Design review: a nanobody against TBCC domain-containing protein 1

The target is TBCC domain-containing protein 1 from Zingiberales, possibly one domain of it, with this sequence: MVLSKNEIVVLQVLNCHDSVIYILAPLRLATVYGCSDATILLGAVGKSVKVEHCERVQIIAAAKRMCIANCRECVFYLGVNQQPLLVGDNHKLQVCFFCLLLFSLSLKEVSLE

The binder is a nanobody, numbered sequentially along the chain shown, and its starting sequence was: QVQLQESGGGLVQPGGSLRLSCAASGSSFRAFLSGWYRQAPGKQREQVATIFIGGRTHYADSVKGRFTISRDNAKNTVYLQMNSLKPEDTAVYYCNAVSFTEDGEPEESWGQGTQVTVSS

The target surface discussed here is mostly greasy. Its strands present Val20, Tyr22, Leu41, Ile60, Tyr77 and Phe98, while nearby loops add Leu24, Leu100, Phe103 and Leu105. Polar features are fewer: the acidic Asp18, the amide of Gln58, and exposed backbone around Leu42 and Gly43. The structures and effects described below are all computed, likely but unverified, and none has been measured. The starting binder had no reliably modelled position on the target, so its side chains could not be assigned contacts. Each round changed the current lead, meaning the best design up to that point.

Round 1. Two changes were made: leucine 33 to tyrosine in the first binding loop (CDR1), and proline 106 to phenylalanine in the third (CDR3). Neither original residue had a dependable contact. With both changes in place, the target was predicted to be engaged worse than by the current lead, so the start was kept. The new aromatic rings had no trustworthy placement either, and the model offers no contact-based explanation.

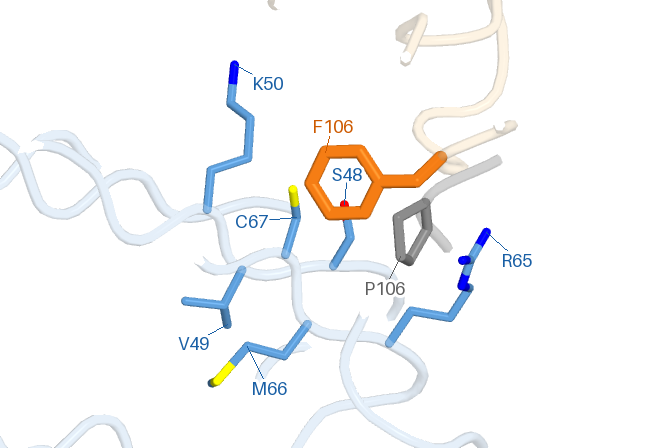
Close-up of proline 106 to phenylalanine, with the old side chain gray, the new one orange and target residues Ser48, Val49, Lys50, Arg65, Met66 and Cys67 blue; the old binder is laid onto the new pose. Here and below, any dashes link polar atoms that lie close in one sampled model; the text counts only contacts that most of the models share.

Round 2. Phenylalanine 100 to leucine and glutamate 105 to aspartate were both CDR3 changes. The first gave up an aromatic ring; the second kept the negative charge on a shorter side chain. What the old residues touched was unknown. The predicted binding call was weakened relative to the current lead, which stayed as it was. The interface remained unresolved, so the cause is open.

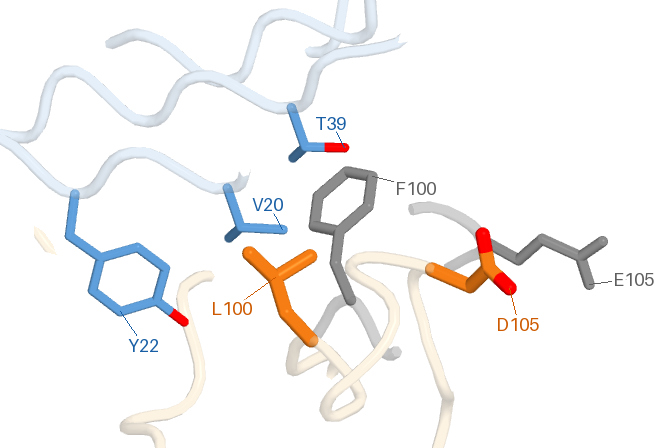
Close-up of phenylalanine 100 to leucine and glutamate 105 to aspartate, with target residues Val20, Tyr22 and Thr39; the old binder is laid onto the new pose.

Round 3. Serine 28 to threonine, in CDR1, added a methyl group, and valine 98 to threonine, in CDR3, exchanged a greasy side chain for a more polar one of similar size. Neither starting residue had an assigned partner. The double variant looked, in the model, like a worse binder than the current lead and was dropped. No reliable contacts emerged to show which change mattered.

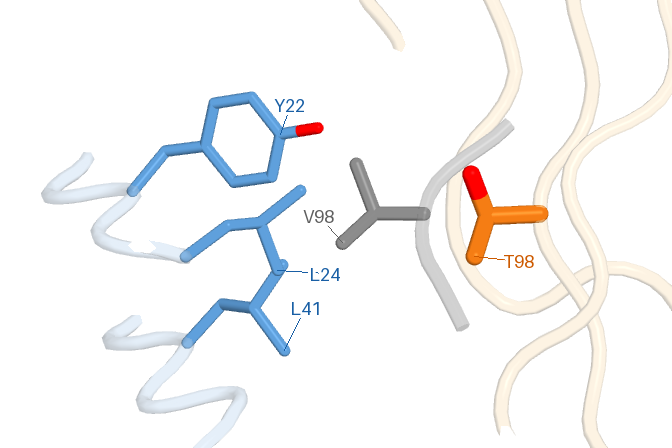
Close-up of valine 98 to threonine, with target residues Tyr22, Leu24 and Leu41.

Round 4. Serine 28 to threonine was tried again, now beside proline 106 to glutamate, which put a negative charge into CDR3. The old residues still had no settled contacts. Introduced into the binder, the pair gave a predicted affinity that was compromised, and the start remained the current lead. The glutamate could not be placed with confidence, so any blame on its charge would be guesswork.

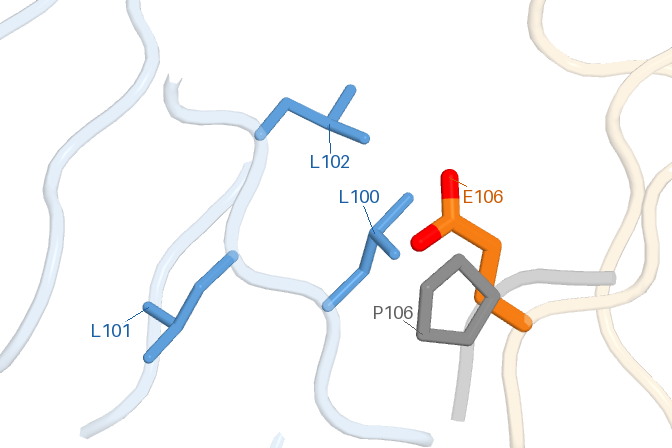
Close-up of proline 106 to glutamate, with target residues Leu100, Leu101 and Leu102; the old binder is laid onto the new pose.

Round 5. Phenylalanine 100 to tryptophan enlarged an aromatic side chain in CDR3, and threonine 101 to leucine made its neighbor greasier. Contacts before the change were undefined. With both in place, the target was predicted to be engaged worse than by the current lead, which was retained. The contacts after it were undefined too, leaving the result unexplained.

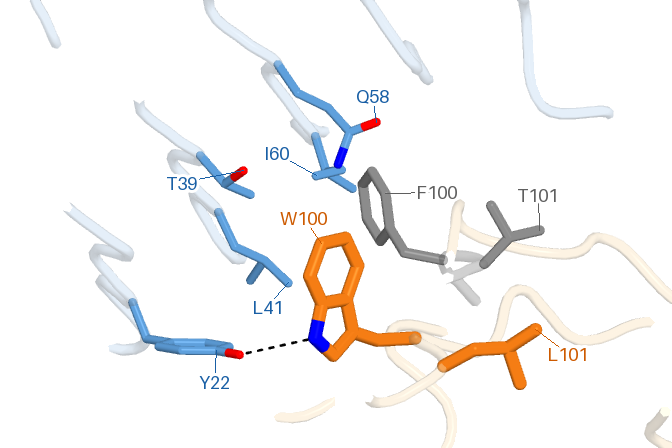
Close-up of phenylalanine 100 to tryptophan and threonine 101 to leucine, with target residues Tyr22, Thr39, Leu41, Gln58 and Ile60; the old binder is laid onto the new pose.

Round 6. Histidine 58 to leucine, in the second binding loop (CDR2), removed a polar ring, and valine 98 to alanine trimmed a greasy side chain in CDR3. Neither old residue could be tied to a target residue. The predicted binding call was weakened relative to the current lead, and both changes were discarded. Again, no dependable interface was available to explain it.

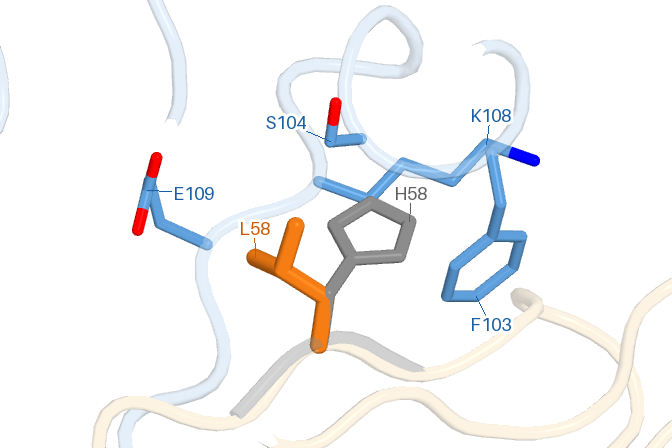
Close-up of histidine 58 to leucine, with target residues Phe103, Ser104, Lys108 and Glu109; the old binder is laid onto the new pose.

Round 7. Phenylalanine 52 to isoleucine replaced a ring in CDR2 with a smaller greasy side chain, and phenylalanine 100 to tyrosine added a hydroxyl in CDR3. Neither phenylalanine had a confident contact. The double variant looked, in the model, like a far better binder than the current lead and took its place. Isoleucine 52 now lay against Thr39, Gln58 and Ile60. Tyrosine 100 met Leu41, Leu42, Gly43, Ile60, Ala62, Phe98 and Leu100, and hydrogen-bonded to the backbone of Leu42 and Ile60. Those new bonds probably helped, though the two changes were not separated.

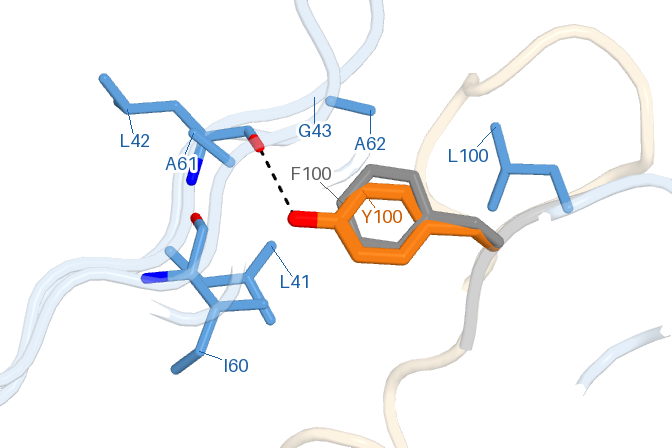
Close-up of phenylalanine 100 to tyrosine, with target residues Leu41, Leu42, Gly43, Ile60, Ala61, Ala62 and Leu100.

Round 8. Arginine 30 to tyrosine altered a CDR1 residue that touched Phe103. Proline 106 to methionine altered a CDR3 residue resting on Leu24 and Gly43. Introduced into the binder, the pair gave a predicted affinity that was severely compromised, so the current lead stood. Tyrosine 30 turned to Leu105, and methionine 106 added Leu41 and Leu42 to the old contacts, while tyrosine 100 lost Leu41. The longer methionine may have disturbed that neighbor, but the contacts do not fully account for so large a drop.

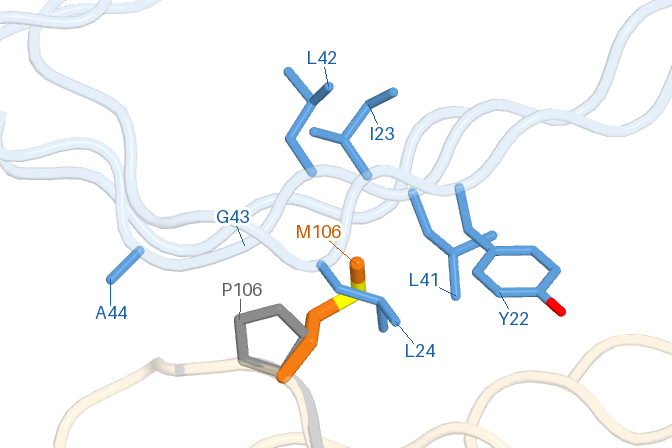
Close-up of proline 106 to methionine, with target residues Tyr22, Ile23, Leu24, Leu41, Leu42, Gly43 and Ala44.

Round 9. Isoleucine 53 to arginine, in CDR2, replaced a side chain nestled against Tyr77 and Leu105. Asparagine 96 to histidine, in CDR3, replaced one making only slight contact with Tyr22. With both in place, the target was predicted to be engaged far worse than by the current lead, which was kept. The confident pose was lost. A charged arginine is a likely poor match for that greasy spot, although histidine 96 may share the blame.

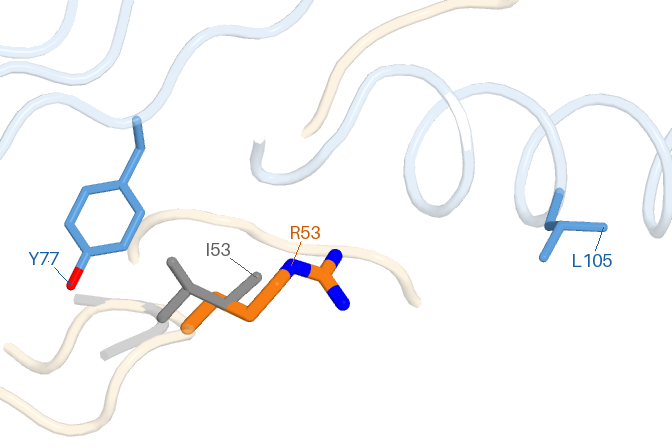
Close-up of isoleucine 53 to arginine, with target residues Tyr77 and Leu105.

Round 10. Arginine 30 to serine shortened the CDR1 residue that touched Phe103. Tyrosine 100 to phenylalanine removed only the hydroxyl from the side chain bonded to the backbone of Leu42 and Ile60. The predicted binding call was weakened relative to the current lead, and neither change was kept. Serine 30 made a slight contact with Leu105. Phenylalanine 100 kept most of its greasy contacts but lost Leu42 and both hydrogen bonds, a plausible part of the cost.

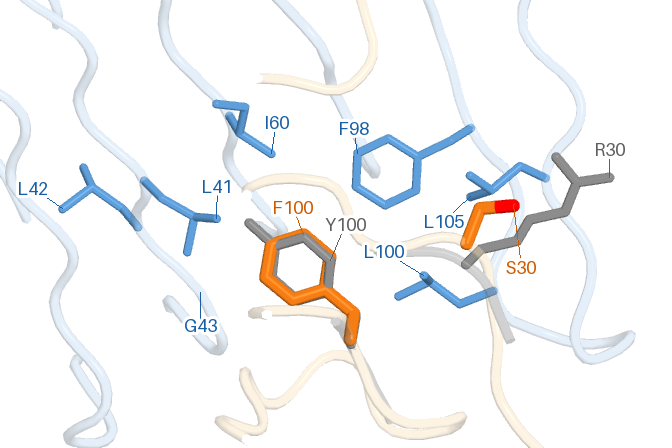
Close-up of tyrosine 100 to phenylalanine and arginine 30 to serine, with target residues Leu41, Leu42, Gly43, Ile60, Phe98, Leu100 and Leu105.

Round 11. Glutamate 105 to glycine and proline 106 to alanine pared down the CDR3 stretch that lay against Ala44, and against Leu24 and Gly43, respectively. The double variant looked, in the model, like a better binder than the current lead and replaced it. Direct contact shrank to a slight touch on Ala44 and contact with Leu24. Arginine 30 lost Phe103 and isoleucine 52 lost Thr39, but histidine 58 gained a hydrogen bond to Asp18, and tyrosine 100 gained contact with Ala61 and a bond to its backbone. Smaller side chains may have let these neighbors settle better.

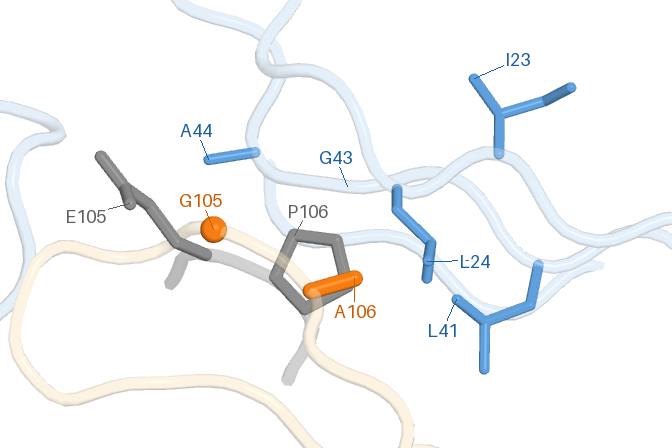
Close-up of proline 106 to alanine and glutamate 105 to glycine, with target residues Ile23, Leu24, Leu41, Gly43 and Ala44.

Round 12. Isoleucine 52 to tryptophan and arginine 56 to proline both fell in CDR2. The isoleucine sat against Gln58, Ile60 and Tyr77; the arginine also lay along Gln58. Introduced into the binder, the pair gave a predicted affinity that was severely compromised, and the current lead was unchanged. No confident contacts survived. Tryptophan's bulk may not fit where isoleucine did, but the loss of arginine 56 was not tested apart from it.

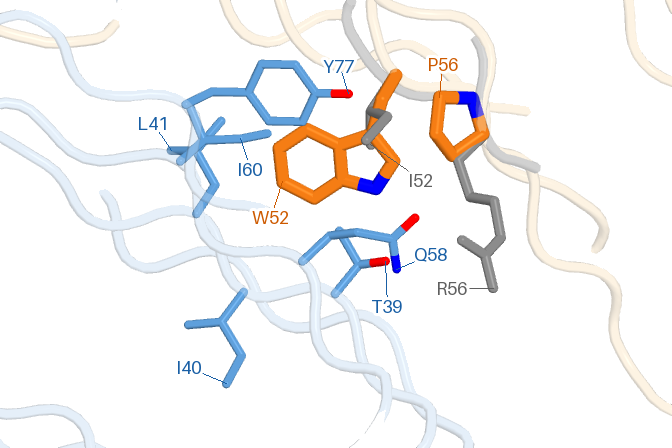
Close-up of isoleucine 52 to tryptophan and arginine 56 to proline, with target residues Thr39, Ile40, Leu41, Gln58, Ile60 and Tyr77; the variant is laid onto the earlier design's pose.

Round 13. Isoleucine 52 to leucine was a subtle reshaping of the CDR2 residue that met Gln58, Ile60 and Tyr77. Glycine 104 to tyrosine put a large ring in CDR3, where the glycine's backbone had bonded to the backbone of Ala44. With both in place, the target was predicted to be engaged far worse than by the current lead, which was retained. Leucine 52 kept the same partners, and tyrosine 104 reached Ala62 and Leu100 while the Ala44 bond disappeared. These contacts alone do not explain the size of the loss.

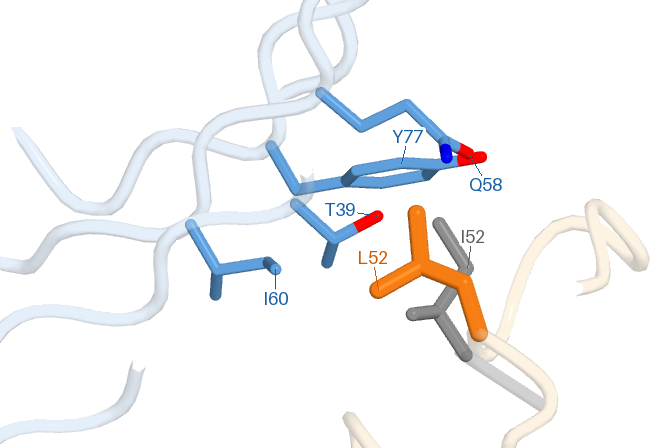
Close-up of isoleucine 52 to leucine, with target residues Thr39, Gln58, Ile60 and Tyr77.

Round 14. Leucine 33 to isoleucine changed a CDR1 side chain lodged against Val20 and Tyr22. Glutamate 102 to aspartate shortened a CDR3 side chain that met Phe103. The predicted binding call was greatly weakened relative to the current lead, and both changes were dropped. Isoleucine 33 added Leu41 and Ile60, and tyrosine 37 gained a hydrogen bond to Tyr22. However, aspartate 102 held no steady contact, isoleucine 52 lost Ile60, and glutamate 108 lost Leu24. Those losses may outweigh the gains, but the cause is not isolated.

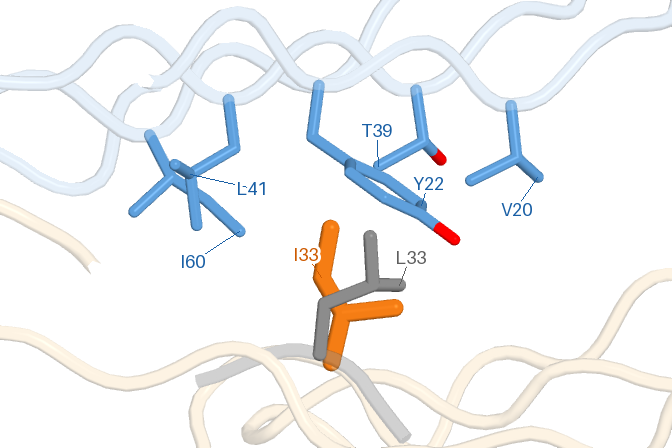
Close-up of leucine 33 to isoleucine, with target residues Val20, Tyr22, Thr39, Leu41 and Ile60.

Round 15. Valine 98 to isoleucine lengthened a CDR3 side chain that touched Tyr22 and Leu41. Glycine 104 to tyrosine returned, again at the cost of the backbone bond to Ala44. The double variant looked, in the model, like a better binder than the current lead and became the new one. Isoleucine 98 also reached Leu24. Tyrosine 104 met Ala62, Gly79, Phe98 and Leu100, with a hydrogen bond to the backbone of Leu100. Asparagine 96 gained a bond to Tyr22, while tyrosine 100 gave up Ala61. The added greasy contact probably helped, with credit shared between the changes.

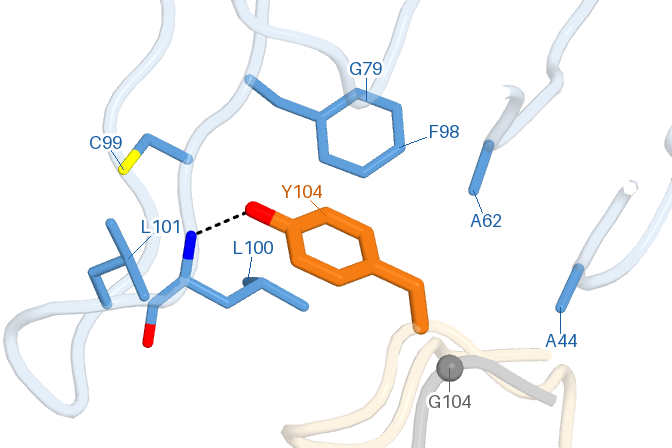
Close-up of glycine 104 to tyrosine, with target residues Ala44, Ala62, Gly79, Phe98, Cys99, Leu100 and Leu101.

Round 16. Arginine 56 to isoleucine removed the CDR2 charge lying along Gln58. Tyrosine 100 to asparagine removed the CDR3 ring that met Leu41, Ile60, Ala62 and Phe98 and bonded to the backbone of Leu42 and Ile60. Introduced into the binder, the pair gave a predicted affinity that was severely compromised; the current lead held. Neither new residue had a confident contact. A small polar asparagine likely cannot replace the tyrosine's broad greasy contact, though arginine 56 was lost as well.

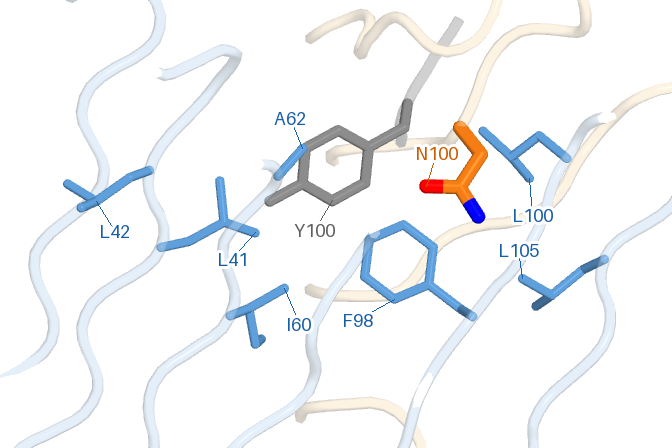
Close-up of tyrosine 100 to asparagine, with target residues Leu41, Leu42, Ile60, Ala62, Phe98, Leu100 and Leu105; the variant is laid onto the earlier design's pose.

Round 17. Leucine 33 to phenylalanine enlarged the CDR1 side chain set against Val20, Tyr22 and Leu41. Histidine 58 to alanine cut back the CDR2 residue that touched Val20 and hydrogen-bonded to Asp18, including its backbone. With both in place, the target was predicted to be engaged far worse than by the current lead, which was kept. The confident interface vanished. Alanine's side chain cannot form the histidine's hydrogen bonds, a likely contributor, but the larger ring at position 33 cannot be cleared.

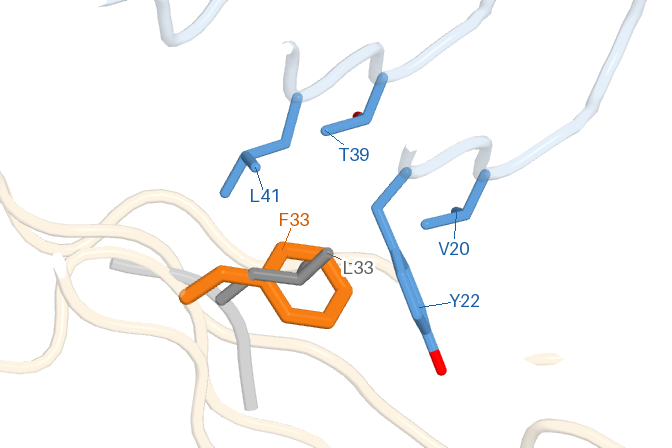
Close-up of leucine 33 to phenylalanine, with target residues Val20, Tyr22, Thr39 and Leu41.

Round 18. Phenylalanine 32 to leucine replaced a CDR1 ring resting on Ile60, Phe98 and Leu105. Isoleucine 53 to methionine replaced a CDR2 side chain touching Tyr77 and Leu107. The predicted binding call was greatly weakened relative to the current lead, which again stayed. Leucine 32 met Leu41 and Ile60; methionine 53 met Tyr77 and Phe98. Arginine 30 lost Leu105, asparagine 96 its bond to Tyr22, and tyrosine 100 its contact with Leu41. Losing the ring at position 32 may have loosened this cluster, but the pair was not separated.

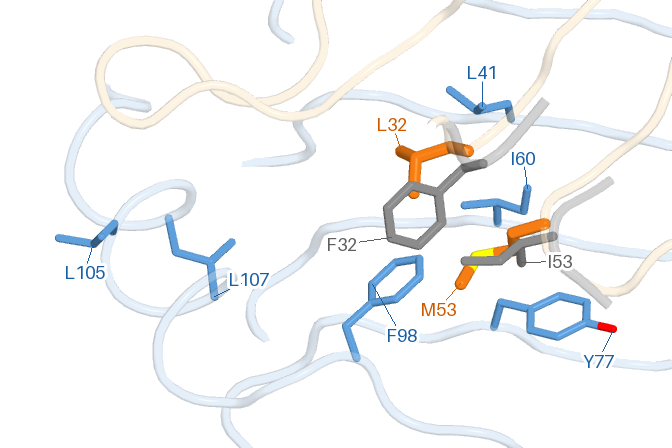
Close-up of phenylalanine 32 to leucine and isoleucine 53 to methionine, with target residues Leu41, Ile60, Tyr77, Phe98, Leu105 and Leu107.

The best design overall was the lead from round 15, predicted to bind far better than the start, with this sequence: QVQLQESGGGLVQPGGSLRLSCAASGSSFRAFLSGWYRQAPGKQREQVATIIIGGRTHYADSVKGRFTISRDNAKNTVYLQMNSLKPEDTAVYYCNAISYTEDYGAEESWGQGTQVTVSS

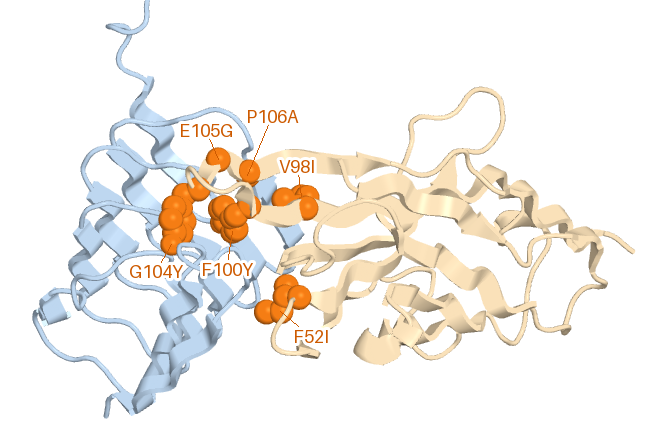
The whole final complex, with the target pale blue, the binder pale orange, and the side chains that differ from the start shown as orange spheres.

What this target wants from a binder, as far as the predictions favor anything, is a greasy surface with a few well-placed polar groups. Tyrosine at position 100 is the clearest preference: leucine, tryptophan, phenylalanine and asparagine all fared worse in their pairings. It combines a ring for Leu41, Ile60 and Phe98 with hydrogen bonds to the target's backbone. Around it, the predictions favor phenylalanine 32, leucine 33, and isoleucines 52 and 53. Even close greasy substitutes there came with losses, so shape may matter as well as greasiness, though every test was paired.

At the edges, histidine 58 suits Asp18, and arginine 56 lies along Gln58; replacements at both coincided with losses. Aspartate 61 sits near Asp18 with the same charge, so more negative charge there seems unwise. In CDR3, isoleucine 98 and tyrosine 104 did well together, yet tyrosine 104 did badly beside leucine 52, so its value may depend on its partners. Glycine 105 and alanine 106 were favored as a pair, whereas phenylalanine, glutamate and methionine at 106 all appeared in weaker designs. The predictions therefore advise against bulk at 106, charge at 53, and loss of the tyrosine at 100. Single changes would be the best way to divide the credit.